The target is ribosome-binding factor A from a candidate division WOR-3 bacterium.

Target sequence: MKNRVKRVGELLKETIAEIILKEFDNPHLGLVTITAVEMTRDLKQATIFFTCYGNENKELTAKKILNNSKGYIKERLKNKIILKYMPELKFEIDETLKKQQRIDKLLKKLKADEGNNTGE

Starting minibinder sequence: SEEEEEREARRGVRKIVKVAKKDPKIKRRVLELLERLEEGGFKDKRAANELMKTVNEMGKENGLEEEVDDVFDFLQNYPIKPLLEYMLELMRQ

Structure prediction before any mutation:
Amino acid sequence: MKNRVKRVGELLKETIAEIILKEFDNPHLGLVTITAVEMTRDLKQATIFFTCYGNENKELTAKKILNNSKGYIKERLKNKIILKYMPELKFEIDETLKKQQRIDKLLKKLKADEGNNTGE
Amino acid sequence: SEEEEEREARRGVRKIVKVAKKDPKIKRRVLELLERLEEGGFKDKRAANELMKTVNEMGKENGLEEEVDDVFDFLQNYPIKPLLEYMLELMRQ
Repeated sequence: MKNRVKRVGELLKETIAEIILKEFDNPHLGLVTITAVEMTRDLKQATIFFTCYGNENKELTAKKILNNSKGYIKERLKNKIILKYMPELKFEIDETLKKQQRIDKLLKKLKADEGNNTGE
Repeated sequence: SEEEEEREARRGVRKIVKVAKKDPKIKRRVLELLERLEEGGFKDKRAANELMKTVNEMGKENGLEEEVDDVFDFLQNYPIKPLLEYMLELMRQ
């Protein structure tokens, strides 16, 4: 069993992270971390999830820059990895960490309120 | 392991080469790309991608999808020189 979707996804994640780190020349991009790649089973579409340190405006700017740079990224990929299909790329902000942080803050608030109430 | 994956890929290469040699246009194109790769020391992944595009199209037309996938799997995860050198050797026979 080869699990090609997972293997190609991991290869894209690592290679795209390297391209962004070492070969991107846009001062407005900021600090970007590639967190996951989701691929369709036919290997023709890839959604690239990322985080960006900073406020929401920096994240939206990074998303715009990355999606406007798909052609450049695809060309760099051809020099670095061998692909059966060059997938269509789409960059999306990874909301998972924000959702987890929001849940954690809510749980801490509930625990603090619970302690105060039980202390009567 | 790398060795097990290389054996599967080399078996795929043998079947691919057998079919590629039957069509003079495909044979010529594959040899041209492999010889270009050899001249560059098998470092040029863009040229390898061009080769594999030709190989993939031929494989679809000749029922060799599994063999081609085995070759892609190896070339995606390991250095390309051993397998492509082997392919060139067979094409020249």

All structures and binding effects described here are predicted, and none has been measured.

The first design carries Glu8Tyr + Gln76Lys. Binder Glu8 has no stable contact, while Gln76 rests against target Leu11 and hydrogen-bonds to the Ile82 backbone. Predicted affinity falls sharply, and no reliable binding mode emerges. A lysine near the target's Arg4 and Arg7 may be repelled, although Tyr8 could also contribute.

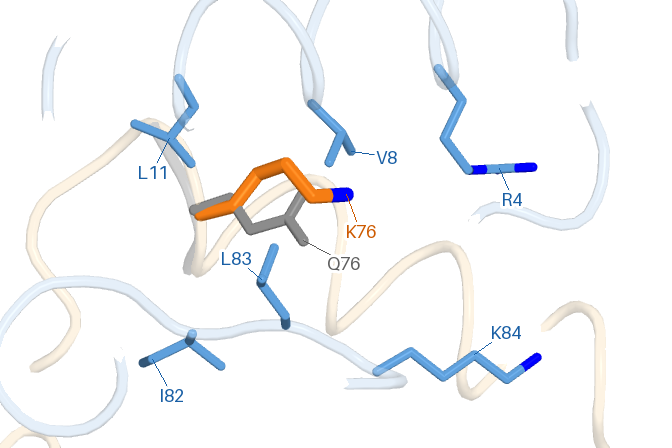
Gln76Lys near target Leu11 and Ile82, with the old side chain gray, the new one orange and target residues blue. Each close-up shows one of several predicted models, with close polar atoms joined by dashes; a bond that most other predictions lack is treated as absent in the text.

Arg46Ile + Leu75Phe replaces an arginine that pairs with target Glu75, lies against Lys78 and hydrogen-bonds to Asn79, and a leucine touching target Ile82. The design badly underperforms in silico, leaving its placement uncertain. Isoleucine cannot reproduce the polar contacts, and phenylalanine may crowd Ile82.

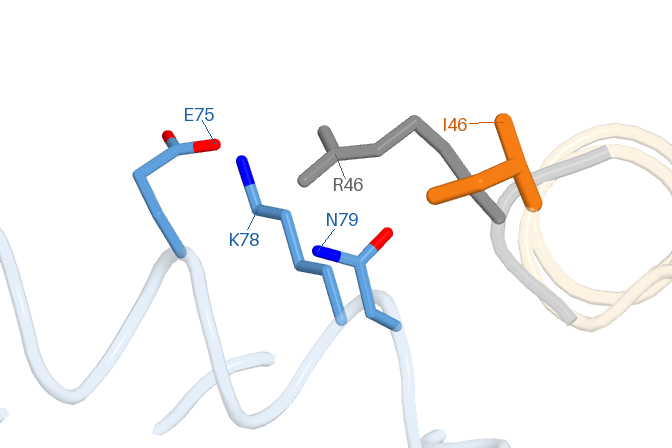
Arg46Ile beside target Glu75, Lys78 and Asn79.

In Ala48Glu + Asp73Asn, the original alanine touches target Ile82 and the aspartate forms a salt bridge with target Arg4. The pair is predicted to diminish binding greatly, with no dependable complex. Placing a charge against Ile82 and neutralizing Arg4's partner are both plausible causes.

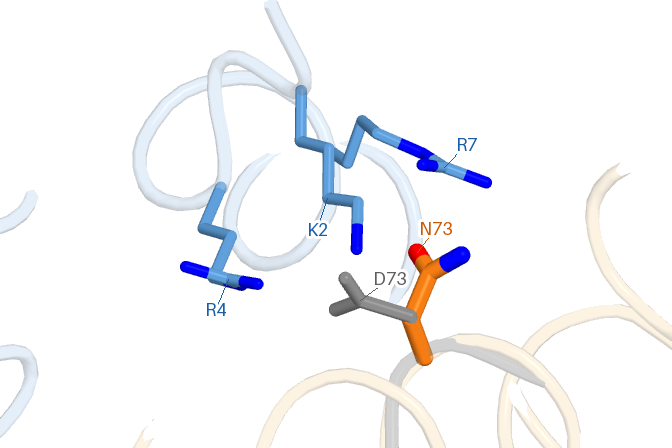
Asp73Asn overlaid on the earlier pose, with target Lys2, Arg4 and Arg7.

Asp69Val + Asp70Ala removes two acids. Binder Asp69 bridges target Arg4 and Lys84, whereas Asp70 has no persistent partner. Predicted affinity falls steeply and the binder's position is unresolved, probably because this basic patch loses its countercharge.

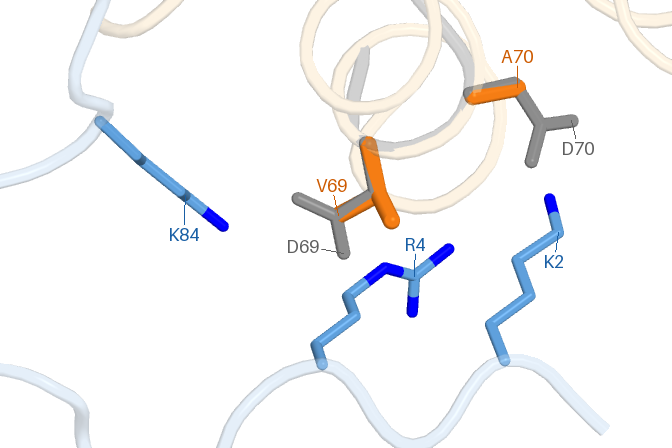
Asp69Val + Asp70Ala overlaid on the earlier pose, with target Lys2, Arg4 and Lys84.

Lys45Gln + Asn56Asp alters a lysine that touches target Lys80 and hydrogen-bonds to its backbone, and an asparagine resting on target Lys84. This design underperforms in silico. Gln45 touches target Asn79 and Lys80 without the hydrogen bond, and Asp56 gains a salt bridge to Lys84. The contacts do not clearly explain the decline.

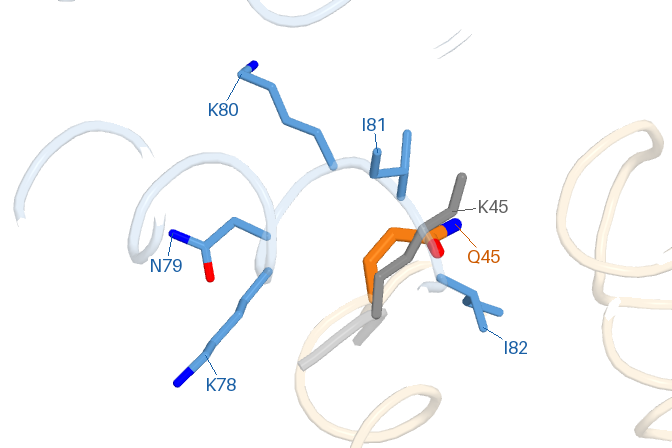
Lys45Gln with target residues Lys78 through Ile82.

Asp69Glu + Gln76Phe changes the binder's link to target Arg4 and Lys84 and its hydrogen bond to the Ile82 backbone. Predicted affinity falls heavily, and no trustworthy arrangement is found. Glutamate keeps the charge but may be too long, while phenylalanine has no polar group to offer.

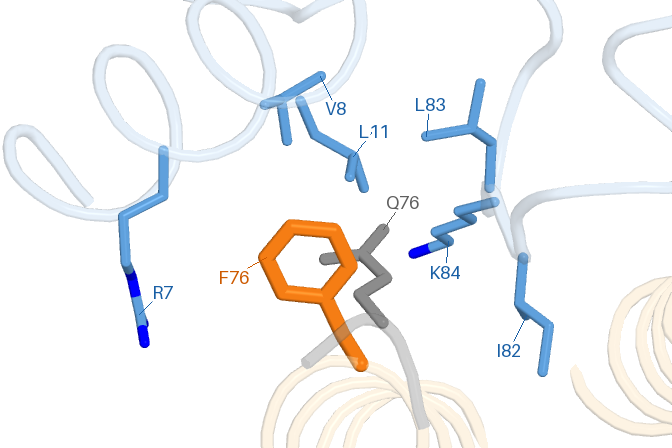
Gln76Phe near target Arg7, Leu11 and Ile82.

Lys45Arg + Arg46Glu modifies the neighbors that engage target Lys80 and target Glu75, Lys78 and Asn79, respectively. The combination is predicted to diminish binding. Arg45 spreads over target Asn79, Lys80 and Ile82, and binder Ile80 also reaches Ile82, but Glu46 only grazes the target. Reversing the charge opposite target Glu75 is a likely cost.

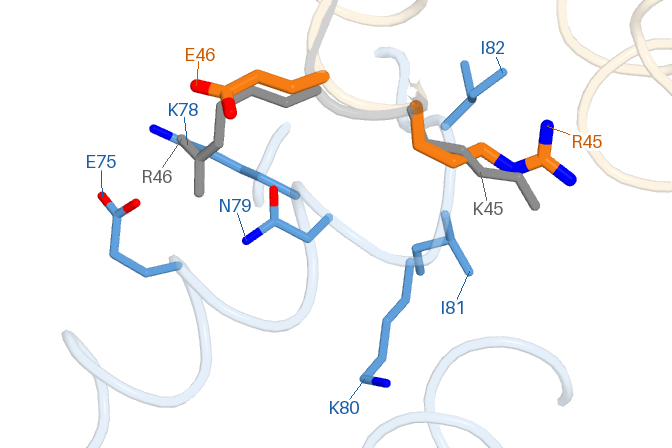
Lys45Arg + Arg46Glu with target Glu75 and Lys78 through Ile82.

Lys60Glu + Ile80Met involves residues that only brush target Tyr85 and Ile82, respectively. Predicted affinity rises, and both substitutions are carried forward. Met80 now sits against Ile82, while Glu60 remains peripheral. Target Arg7 exchanges binder Glu5 for Asp73 and Gln76, and binder Asn49 loses its packing against Ile82. Methionine's reach and a more negative binder may both help.

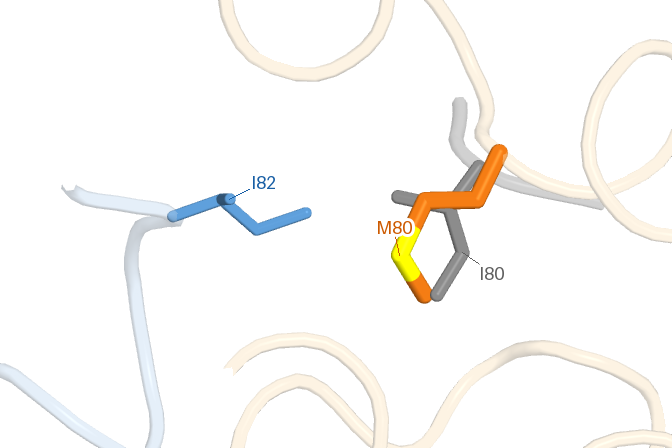
Ile80Met beside target Ile82.

Asn49Ser + Phe72Lys addresses the target's loop, where binder Asn49 hydrogen-bonds to the backbone of Lys78, Ile81 and Leu83, and Phe72 covers Ile82, Leu83 and Lys84. The design falls far below the best design so far in silico and has no credible docking geometry. Serine is probably too short for those bonds, and lysine may repel target Lys84.

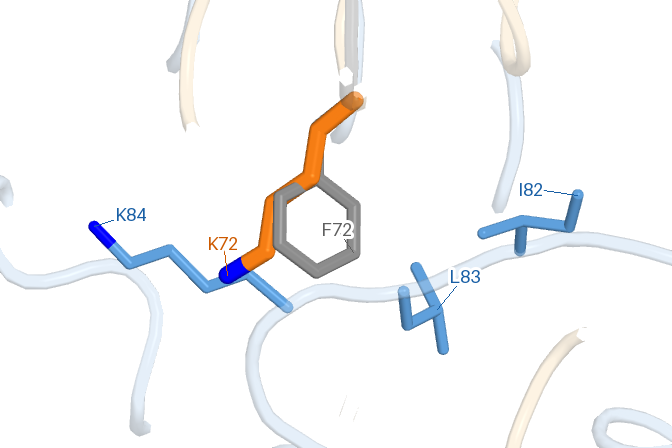
Phe72Lys overlaid on the earlier pose, with target Ile82, Leu83 and Lys84.

In Glu32Lys + Lys45Val, binder Glu32 has no lasting contact, and Lys45 now touches target Asn79, Lys80 and Ile82, still bonding to the Lys80 backbone. The design outperforms in silico and becomes the best design so far. Val45 nestles against target Asn79, Lys80 and Ile81, although binder Met80 leaves Ile82 and Arg46 loses a backbone bond. Because Lys32 makes no stable contact either, valine's compact nonpolar fit is the likelier explanation.

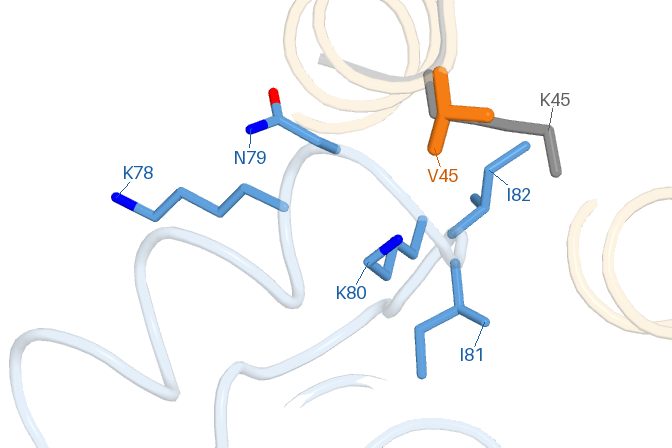
Lys45Val with target residues Lys78 through Ile82.

Val45Tyr + Phe72Lys replaces that valine, seated on target Asn79 through Ile81, and the phenylalanine over target Ile82 through Lys84. Predicted affinity falls markedly. Tyr45 extends to Ile82, but Lys72 touches only Lys84. Binder Asp73 gains a salt bridge to Lys84, while Asn49 loses its bond to target Leu83. Both designs containing Lys72 fare poorly, suggesting that positive charge is unwelcome there.

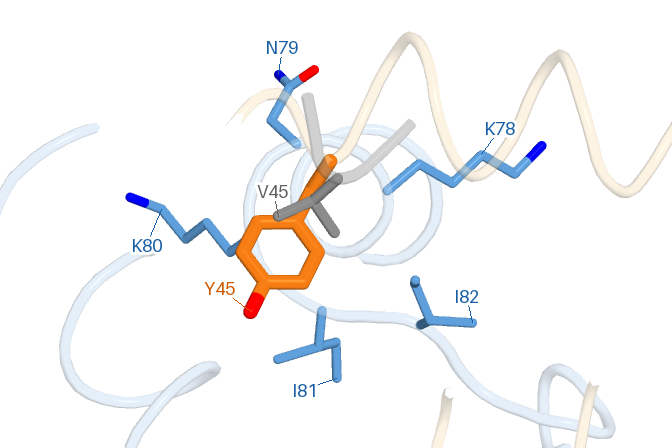
Val45Tyr with target residues Lys78 through Ile82.

Asn49His + Asn56Leu exchanges the asparagines that bond to the target's loop backbone and touch its Lys84, respectively. A large fall in predicted affinity follows, with no convincing complex. Together with the serine result, this suggests that position 49 needs the size and bonding pattern of an asparagine amide, though neither substitution is tested alone.

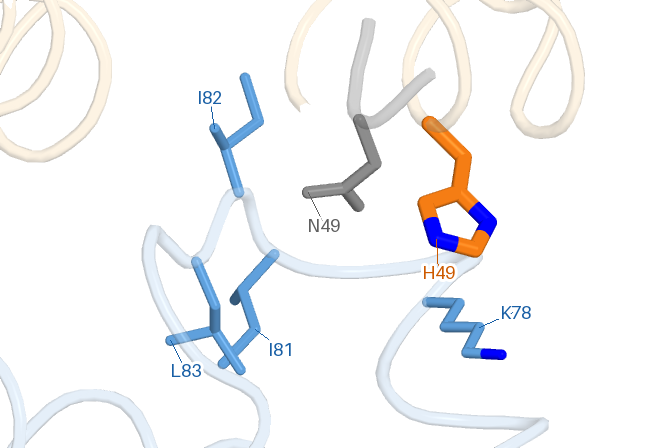
Asn49His overlaid on the earlier pose, with target Lys78, Ile81, Ile82 and Leu83.

Val45Ala + Gln76Glu alters the contact with target Asn79 through Ile81 and a glutamine that now bonds to target Arg7 as well as the Ile82 backbone. These substitutions are predicted to diminish binding severely, and the binder's orientation is uncertain. Alanine offers less packing surface, and glutamate may sit poorly beside a backbone carbonyl.

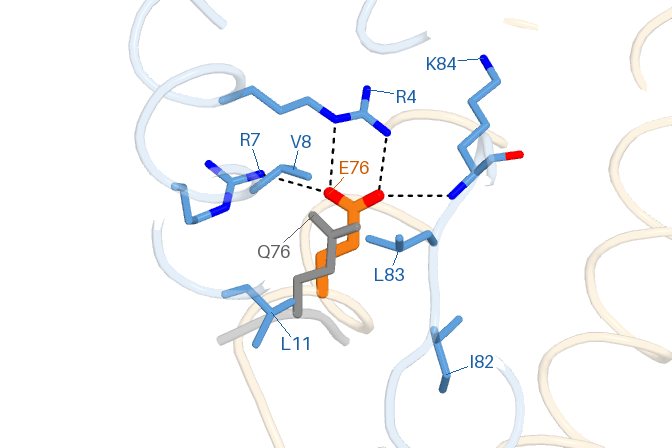
Gln76Glu near target Arg7, Leu11 and Ile82.

Asn56Tyr + Phe72Tyr changes residues that both touch target Lys84, with Phe72 also covering Ile82 and Leu83. Predicted affinity is essentially unchanged, and neither is retained. Tyr72 preserves the packing, and Tyr56 adds a hydrogen bond to target Tyr85, so both sites appear to accommodate a tyrosine ring.

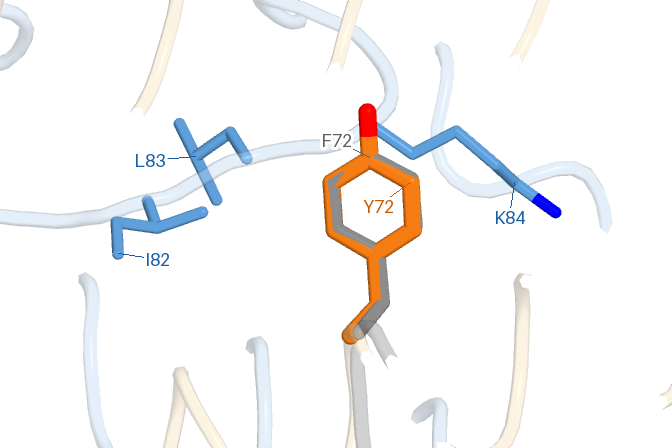
Phe72Tyr against target Ile82, Leu83 and Lys84.

Arg46Gln + Asp69Tyr neutralizes the partner of target Glu75 and a partner of target Arg4 and Lys84. The design underperforms in silico by a wide margin. Gln46 hardly reaches the target, and Tyr69 touches Arg4 and Lys84 without pairing charges. The lost salt bridges probably outweigh new polar contacts from binder Asn56, Glu60 and Glu66.

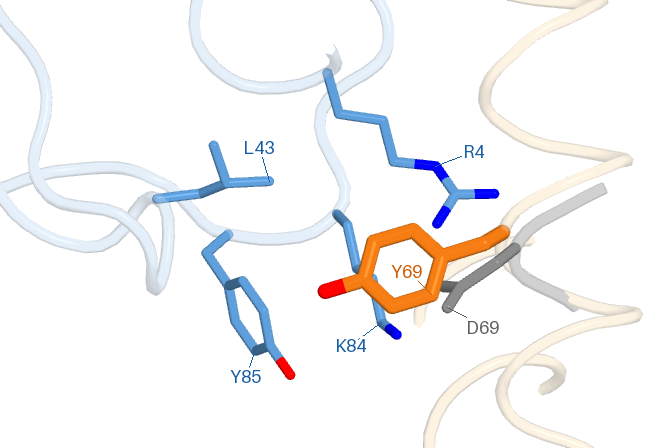
Asp69Tyr near target Arg4, Lys84 and Tyr85.

Arg46Tyr + Gln76Tyr replaces the polar links to target Glu75 and Asn79 and to target Arg7 and Ile82. Predicted affinity holds about level, and the best design so far stands. Tyr46 lies on target Lys78, Tyr76 covers target Val8 and Leu11, and binder Met80 returns to Ile82, while Asp73 releases Arg7. Added packing may offset the missing bonds, so neither original residue appears indispensable.

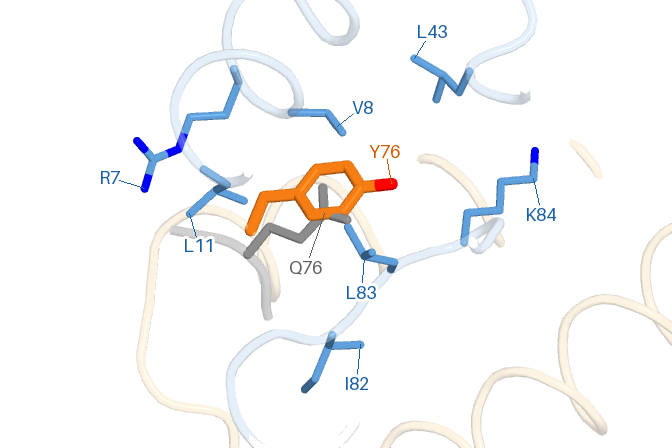
Gln76Tyr near target Arg7, Val8 and Leu11.

In Phe72Val + Asn77Gln, the phenylalanine covers target Ile82 through Lys84 and the asparagine only skims target Arg7. The pair is predicted to boost binding and is kept. Val72 touches just Lys84, and Gln77 settles against Arg7. Binder Val68 and Asp69 also close on Lys84, and Glu60 bonds to target Tyr85. The smaller valine may let the helix approach more closely, but the longer glutamine could matter as much.

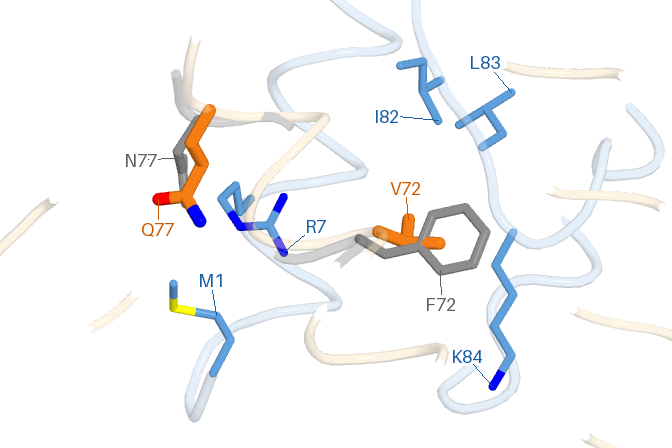
Phe72Val + Asn77Gln with target Arg7, Ile82, Leu83 and Lys84.

The best design overall combines Glu32Lys + Lys45Val + Lys60Glu + Phe72Val + Asn77Gln + Ile80Met. It far outperforms the starting design in silico, and its interface is predicted with confidence.

Final sequence: SEEEEEREARRGVRKIVKVAKKDPKIKRRVLKLLERLEEGGFKDVRAANELMKTVNEMGEENGLEEEVDDVVDFLQQYPMKPLLEYMLELMRQ

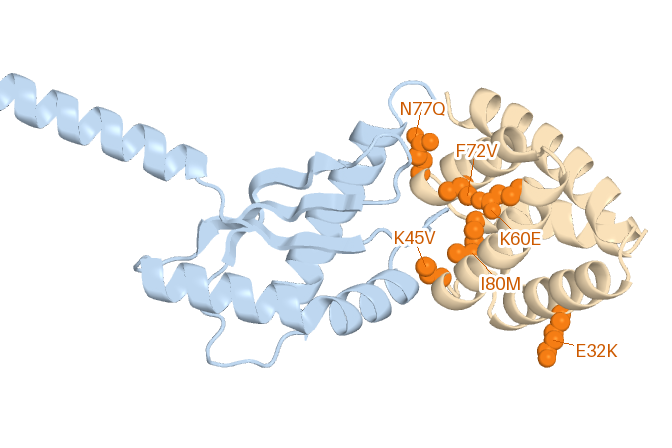
The final complex, with the target pale blue, the binder pale orange and the substituted side chains as orange spheres.

The predictions favor a binder that grips the target's Ile81 through Tyr85 loop and complements the positive charges around it, although paired substitutions make each assignment tentative. On the binder's third helix, Asn49 bonds to exposed target backbone, Val45 supplies compact packing, and Arg46 pairs with target Glu75. On the fourth, Asp69 and Asp73 meet target Arg4, Arg7 and Lys84, with Gln76 and Gln77 supporting Arg7. Nonpolar Ala48 and Leu75 flank target Ile82, and binder Glu60 reaches Tyr85. Position 72 suits an uncharged side chain, with valine in the best design, and tyrosines at 46 and 76 are tolerated together. The predictions argue against replacing Asn49, Asp69 or Asp73, against lysine at 72, and against either charge at 76.